# Mutations in a minibinder against a PilZ domain-containing protein

The site on this PilZ domain-containing protein from Rhizobiaceae posed a mixed chemical problem. Leucine, valine and phenylalanine side chains lay close to arginines and lysines, so a binder had to cover nonpolar surface while accommodating positive charges that are costly to remove from water.

Target sequence: MPLEHVHDQLRLRHPKRSFVQYRIDRPGFVTPIGHHLSTAMRYTCLIRSISSAGAVLSINKALTLPENFYLEIHGIRDEIPCTEFKRDGEELVVRFNMFLDADFLDLVLGRTPQDHEA

Starting minibinder, 86 residues: SLRMMLETLRTLKRTYLRIFRQGKSPEAKELARMFEFFMENQIEEFERLLRAGSPAARREAVELYEDALDIIQIFADAYPEIIRGE

Modelled complex:
């Protein structure tokens, strides 16, 4: 599988630069970011996959979001500031404004630090 | 110079992305999406390091540039194999 080989080569040769995506299919919310909002709106989403650099979300096809918003992951208190990268119908690819550190990503994946051992 | 390296990354992104987007299969489309996402993140990080301007940031920018070139080659090597199956 050529794409699997790309992932393998990235992990092997550039582990510091690798953006491995994990399928998690976890519920969440997106909340628009604004300066003068009178009412904050939270919209449900499904977090299909996540990496240290971004995520792929499923959202209501009819929903229009601003370019910047917070992502909440079910069971995790922290809000993740995001920017829209690409939208195609119900699929929304987001970029995290700051890379997630390994400990936070482990929390999202339900892992301990020892699970990073190859 | 670092500004020349940044412009090289921008040029390589545009050039290879144009090529990768010619692929029609779902696998080729995924390669293009992965590449676009990667290059956006590396260019933004390079820009951050350039703005920081410290000697440590400059060394990290050079390292990032060299890694990015090799990663671009990984994508470029995979593309012919992917479209061979179309």

All structures and outcomes here were computed, so the rankings reflect predicted interface quality and not measured affinity.

In the starting model, binder helix 2 ran from target Leu3 to a patch around target Phe19, Ala53 and Phe85. Binder helix 3 lay along the target's N-terminal helix and the following loop, which carried His14, Lys16 and Arg17. Each candidate was made by mutating the running best, initially the starting binder, and was compared with it.

(1) M34N/F37M/I74V was predicted to be very harmful. On binder helix 2, Met34 had rested against target His7, and Phe37 against target Ala53, Phe85 and Arg95. On helix 3, Ile74 had met target Val6, Gln9 and Arg13. The candidate could not be placed reliably. Each mutation removed nonpolar surface, a plausible cause, but their effects could not be separated.

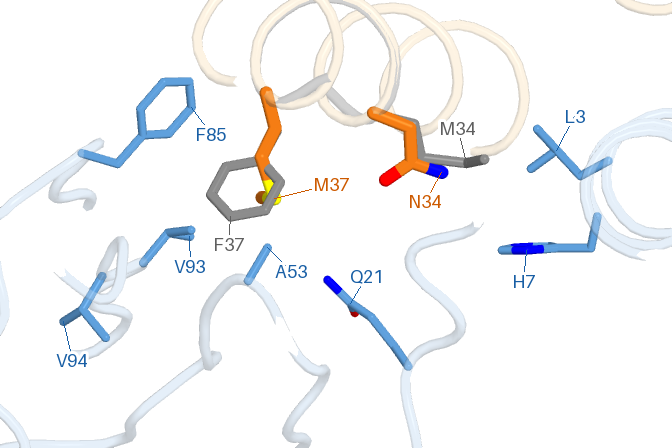
F37M and M34N laid onto the earlier pose near target His7, Ala53 and Phe85, with old side chains gray, new ones orange and target residues blue. The close-ups each come from a single predicted structure, whose polar contacts are dashed; some don't hold up in repeat predictions, and the text doesn't count them.

(2) F37E/F38E/E44L ranked lower than the running best. On binder helix 2, it removed the Phe37 ring, the Phe38 ring that touched target Phe19, and the Glu44 salt bridge to target Arg95. No dependable pose emerged. Although the site was rich in positive charge, carboxylates may have been poorly suited to its aromatic portion, where they would have to shed water.

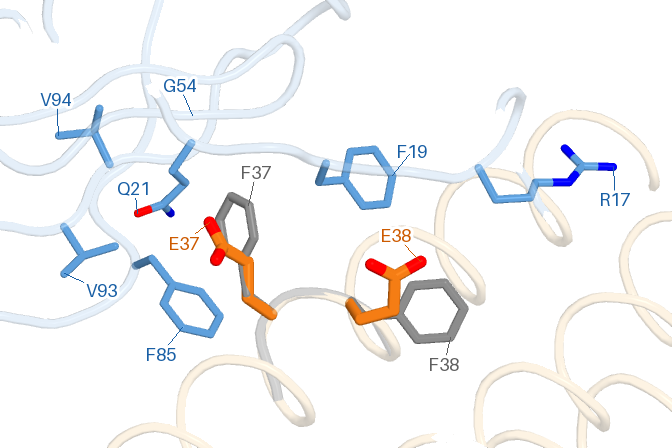
F37E and F38E superimposed on the earlier pose, with target Arg17, Phe19, Phe85 and Val93.

(3) L31K/L64M/D67E was predicted to destabilize the complex greatly. Binder Leu31, on helix 2, had contacted target Leu3. On helix 3, Leu64 had lain against target Arg17, while Asp67 formed a salt bridge with that arginine and touched target His14. The new contacts were uncertain. A charge facing leucine or a lengthened acid could each have disturbed the fit.

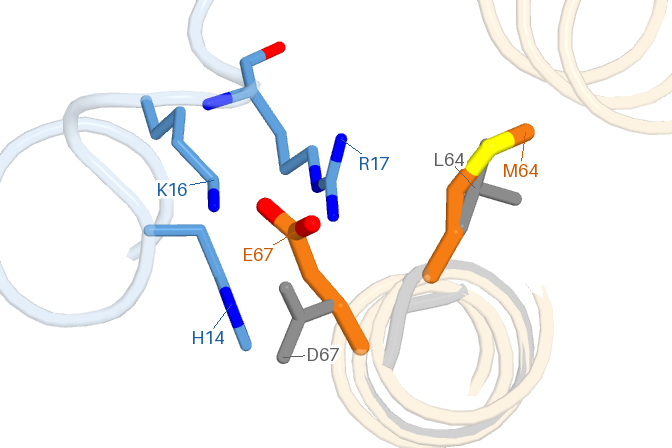
D67E and L64M laid onto the earlier pose beside target His14, Lys16 and Arg17.

(4) D67N/E81R, both on binder helix 3, was predicted to weaken binding. Asparagine kept roughly the shape of Asp67 but lacked the charge that had paired with target Arg17, and arginine reversed the charge next to target Pro2. With no trustworthy pose, reduced attraction to the basic site remained only a possible explanation.

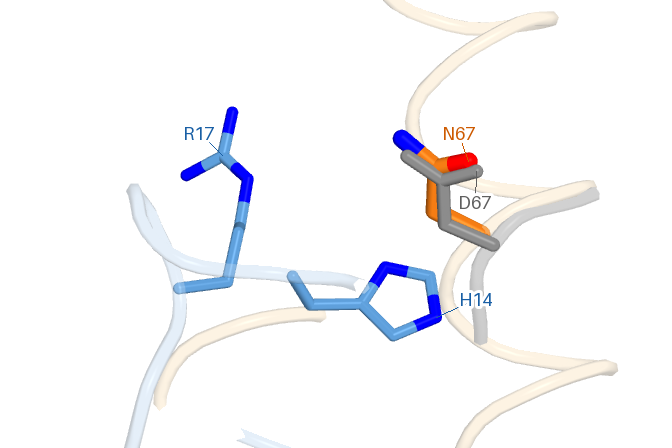
D67N with target His14 and Arg17.

(5) F38W/N41Q/E44D was predicted to be harmless, ranking about level with the running best. On binder helix 2, Trp38 retained the contact with target Phe19, and Asp44 retained the salt bridge to target Arg95. Gln41 reached target Ala53 and Phe99, whereas Asn41 had only grazed the surface. Binder Glu60 also gained a salt bridge to target Arg17. These additions brought no clear benefit, and the starting design was kept.

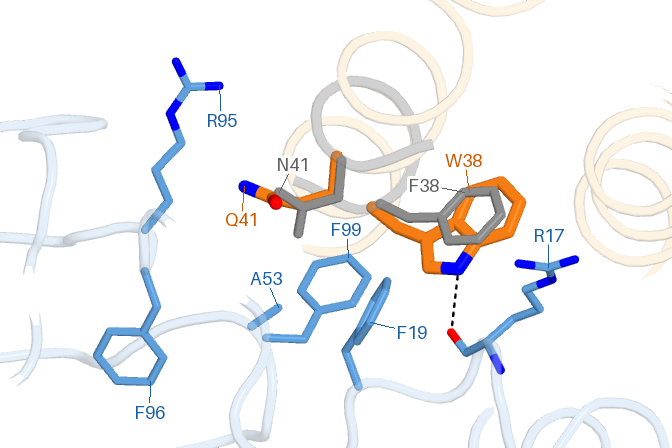
N41Q and F38W among target Phe19, Ala53, Arg95 and Phe99.

(6) E30R/E36Q ranked far lower. On binder helix 2, Glu30 had lain against target Leu3, while Glu36 touched target Phe85 and paired with target Lys86. The candidate had no reliable placement. Both mutations made the binder more positive, which may have been unfavorable near the target's basic side chains.

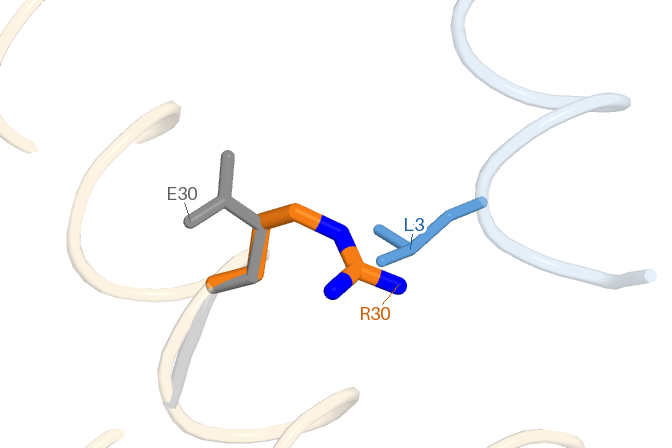
E30R overlaid on the earlier pose next to target Leu3.

(7) F38I/E44N/E66V was predicted to be helpful and became the running best. On binder helix 2, Ile38 took over the contact with target Phe19, suggesting that an aromatic ring was unnecessary there. Asn44 gave up the salt bridge to target Arg95 and only brushed that residue. Position 66, on helix 3, had no persistent target contact before or after. The contacts did not explain the gain, and all three mutations were carried forward.

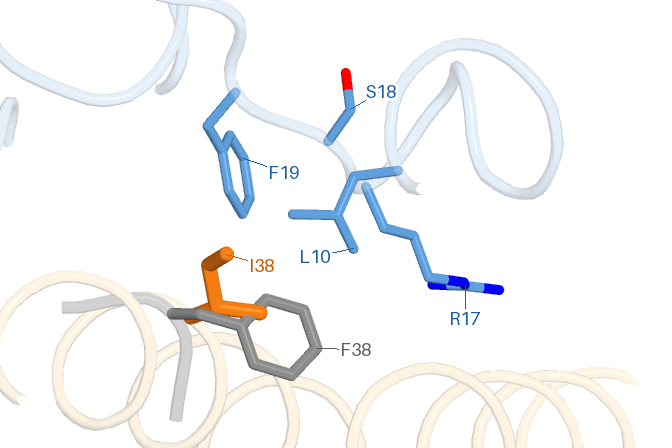
F38I with target Leu10, Arg17, Ser18 and Phe19.

(8) For E27W/F75I, the prediction was weaker binding. Binder Glu27, on helix 2, had contacted target Leu3 and hydrogen-bonded to its backbone; tryptophan lost that bond and scarcely reached the leucine. On helix 3, Phe75 had touched target Val6 and Leu10, and Ile75 kept only the latter. Elsewhere, binder Ile38 exchanged target Phe19 for Ser18, and binder Phe37 and Ile74 lost target Arg95 and Val6, respectively. New contacts with target Phe99 and the Arg17 backbone apparently did not compensate.

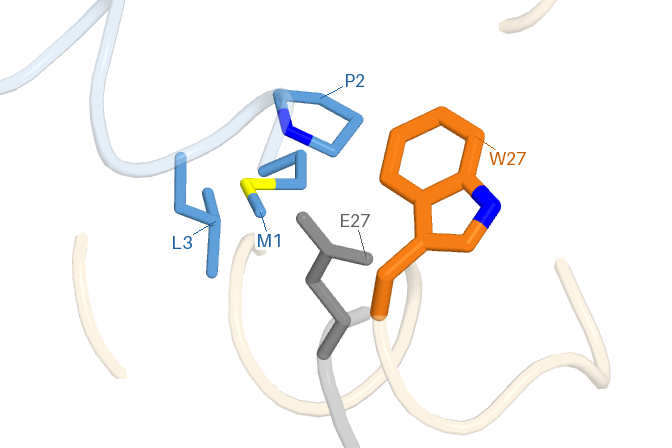
E27W beside target Met1, Pro2 and Leu3.

(9) N44H/D70E was predicted to be harmful. Binder Asp70, on helix 3, had formed a salt bridge with target Arg13 and both touched and hydrogen-bonded to target His14, whereas Asn44 had made little contact. The candidate's pose was unresolved. Glutamate preserved the charge, so its extra length may have mattered, although the bulkier His44 could also have contributed.

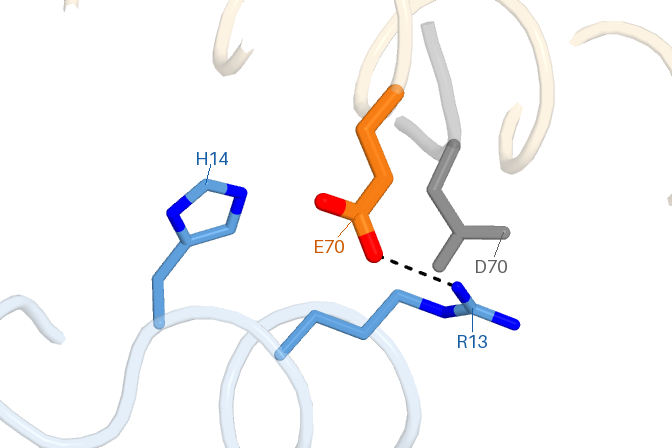
D70E with target Arg13 and His14.

(10) E27I/D70N ranked lower. The isoleucine side chain could not reproduce the hydrogen bond from binder Glu27 to the target Leu3 backbone, and neutral Asn70 could not form a salt bridge with target Arg13. Either loss might have accounted for the result, but the modelled arrangement was too uncertain to say.

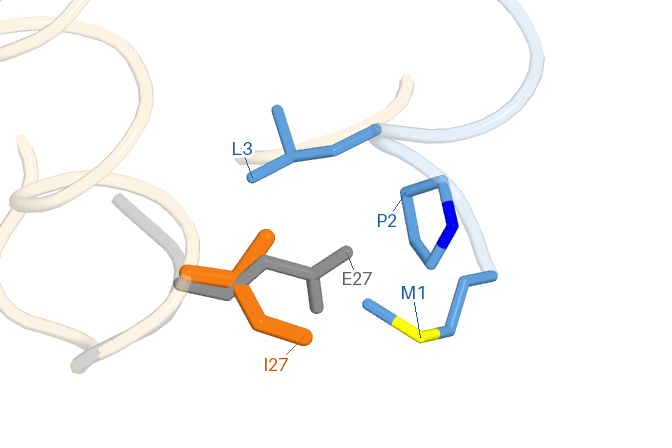
E27I near target Met1, Pro2 and Leu3.

(11) L31E/L64E was predicted to destabilize the complex. Binder Glu31 still lay against target Leu3, and Glu64 turned a packing contact with target Arg17 into a salt bridge. However, binder Arg33 and Glu36 lost their salt bridges to target Glu91 and Lys86, respectively, although a like-charge approach between binder Arg21 and target Lys86 also disappeared. The lost pairs and the charge beside a leucine may have outweighed the gains.

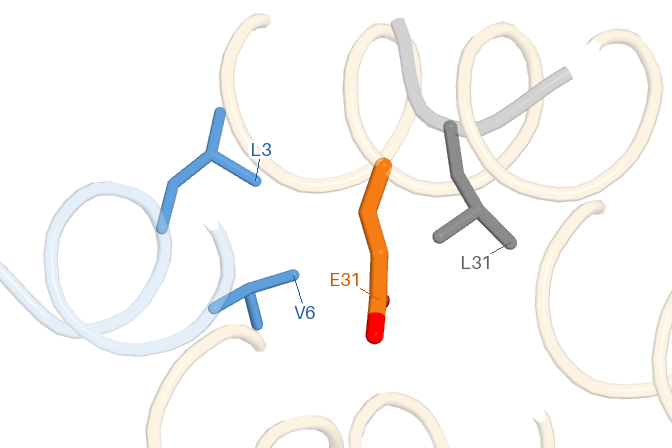
L31E with target Leu3 and Val6.

(12) N41S/E81Q was predicted to strengthen binding greatly, and both mutations entered the running best. On binder helix 2, Ser41 settled against target Phe19, which Asn41 had only skimmed. On helix 3, Gln81 firmed up a marginal contact with target Pro2. Binder Asn44, Glu45 and Arg48 gained packing against target Arg95, Met98 and Phe99 as a group, while binder Arg33 lost its bridge to target Glu91 and Asp67 its packing against target Arg17. The small serine may have let helix 2 sit closer, but it was not tested alone.

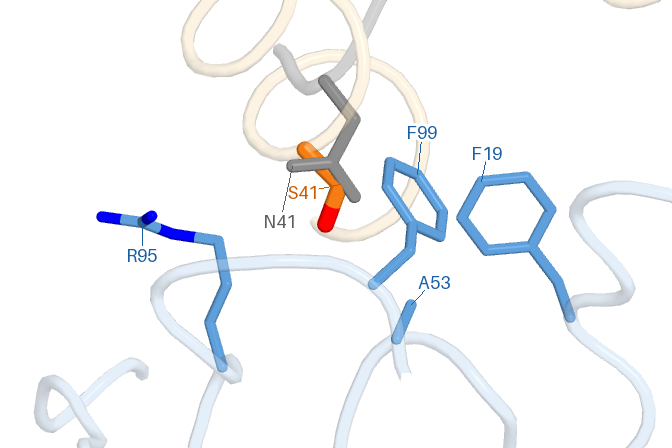
N41S among target Phe19, Ala53, Arg95 and Phe99.

(13) L64I/F75I, both on binder helix 3, ranked higher and became the running best. Ile64 stayed against target Arg17, while Ile75 lost target Leu10 and only grazed target Val6. Binder Met34 now met that valine, and binder Glu63 gained salt bridges to target Lys16 and Arg17, suggesting a favorable adjustment of the helices. F75I had also appeared in the lower-ranked candidate 8, so the accompanying mutation or the background evidently mattered.

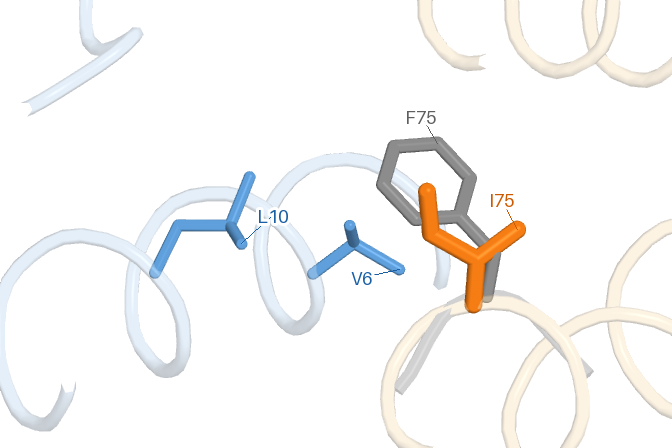
F75I with target Val6 and Leu10.

(14) I38V/D70H was predicted to be strongly harmful. Binder Val38 still touched target Phe19, but His70 kept none of the aspartate's interactions with target Arg13 and His14. Also lost were the bond from binder Asn44 to the target Asn97 backbone, the bridge from binder Glu63 to target Lys16, and the contact of binder Ile71 with target His14. This pattern pointed toward position 70 without excluding an effect of the smaller valine.

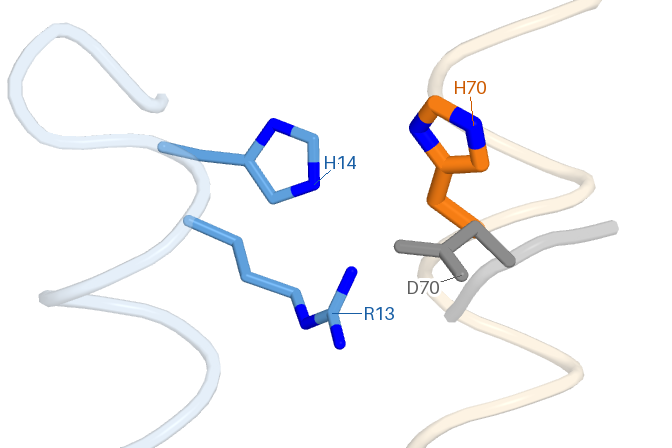
D70H beside target Arg13 and His14.

(15) With F37E/N44A, the complex was predicted to be far less stable. Binder Phe37 had nestled among target Phe19, Ala53, Phe85, Val93 and Arg95, and Asn44 had bonded to the target Asn97 backbone. Neither replacement made a lasting contact. Other helix 2 contacts rearranged, with binder Glu36 leaving target Phe85 and binder Leu31 replacing Met34 at target Val6. As in candidate 2, glutamate appeared a poor substitute for a ring in largely nonpolar surroundings.

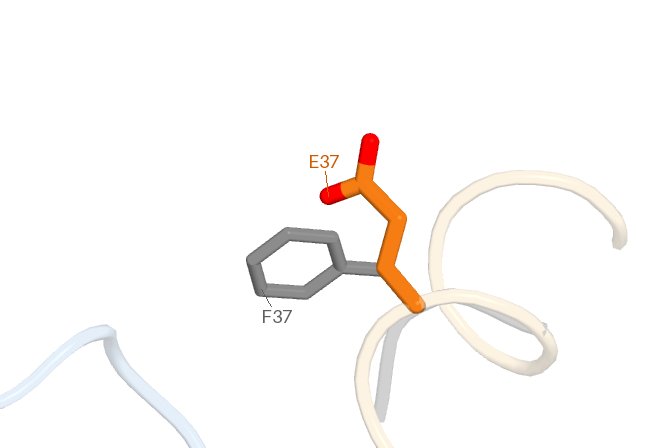
F37E, with the old binder laid onto the new pose.

(16) E45I/D70R ranked far lower. Binder Glu45, on helix 2, had rested against target Phe99, and Asp70 had paired with target Arg13. No credible pose was obtained. Arginine at position 70 would be expected to repel its former partner, although the share due to Ile45 was unknown.

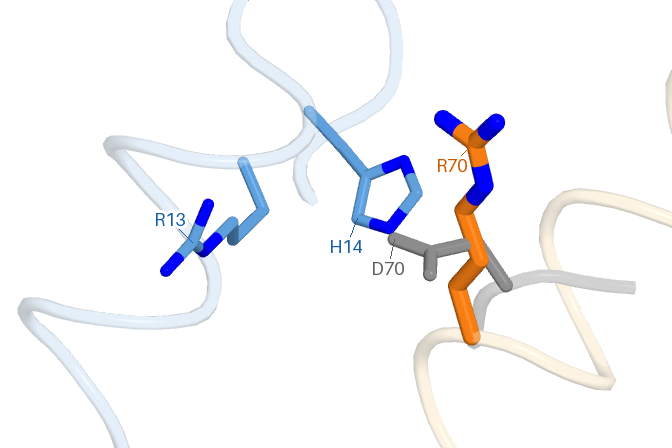
D70R with target Arg13 and His14.

The overall best was candidate 13, which carried F38I/N41S/E44N/L64I/E66V/F75I/E81Q relative to the start. It ranked far higher than the starting design, and its interface was predicted with confidence.

Final sequence: SLRMMLETLRTLKRTYLRIFRQGKSPEAKELARMFEFIMESQINEFERLLRAGSPAARREAVEIYVDALDIIQIIADAYPQIIRGE

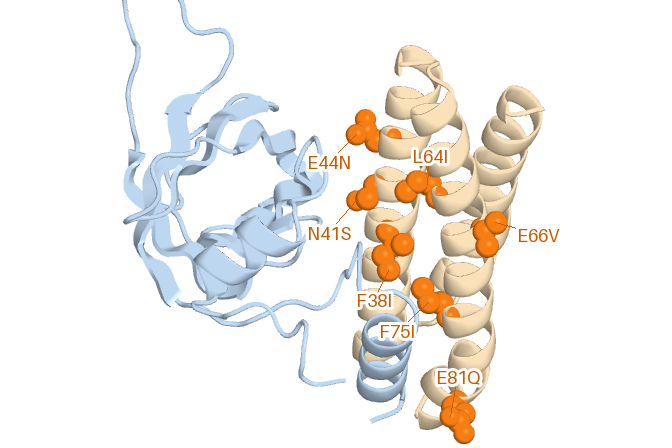
The final complex, with the target pale blue, the binder pale orange and side chains that differ from the start shown as orange spheres.

On binder helix 2, the predictions favored nonpolar side chains opposite nonpolar target surface: Phe37 in the patch around target Phe19 and Phe85, Leu31 against target Leu3, and Met34 against target Val6. The best combination also placed aliphatic Ile38 and small Ser41 against target Phe19, with neutral, polar Asn44 bonding to the target Asn97 backbone. A salt bridge to target Arg95 appeared dispensable.

On binder helix 3, they favored acids opposite the target's basic stretch: short Asp70 at target Arg13 and His14, Asp67 at target Arg17, and Glu60 and Glu63 in further salt bridges nearby. Binder Ile64, Ile71 and Ile74 supplied aliphatic packing alongside them, while Gln81 and Ile82 covered target Pro2.

Because mutations were always made together, these preferences remain inferences. The predictions disfavored every candidate that replaced binder Phe37, put a charge at position 31, or altered the length or charge of Asp67 or Asp70. Candidates that removed binder Glu27, or Glu30 and Glu36 together, also ranked lower. Overall, they favored keeping charge out of the nonpolar contacts and short acids beside target Arg13 and Arg17.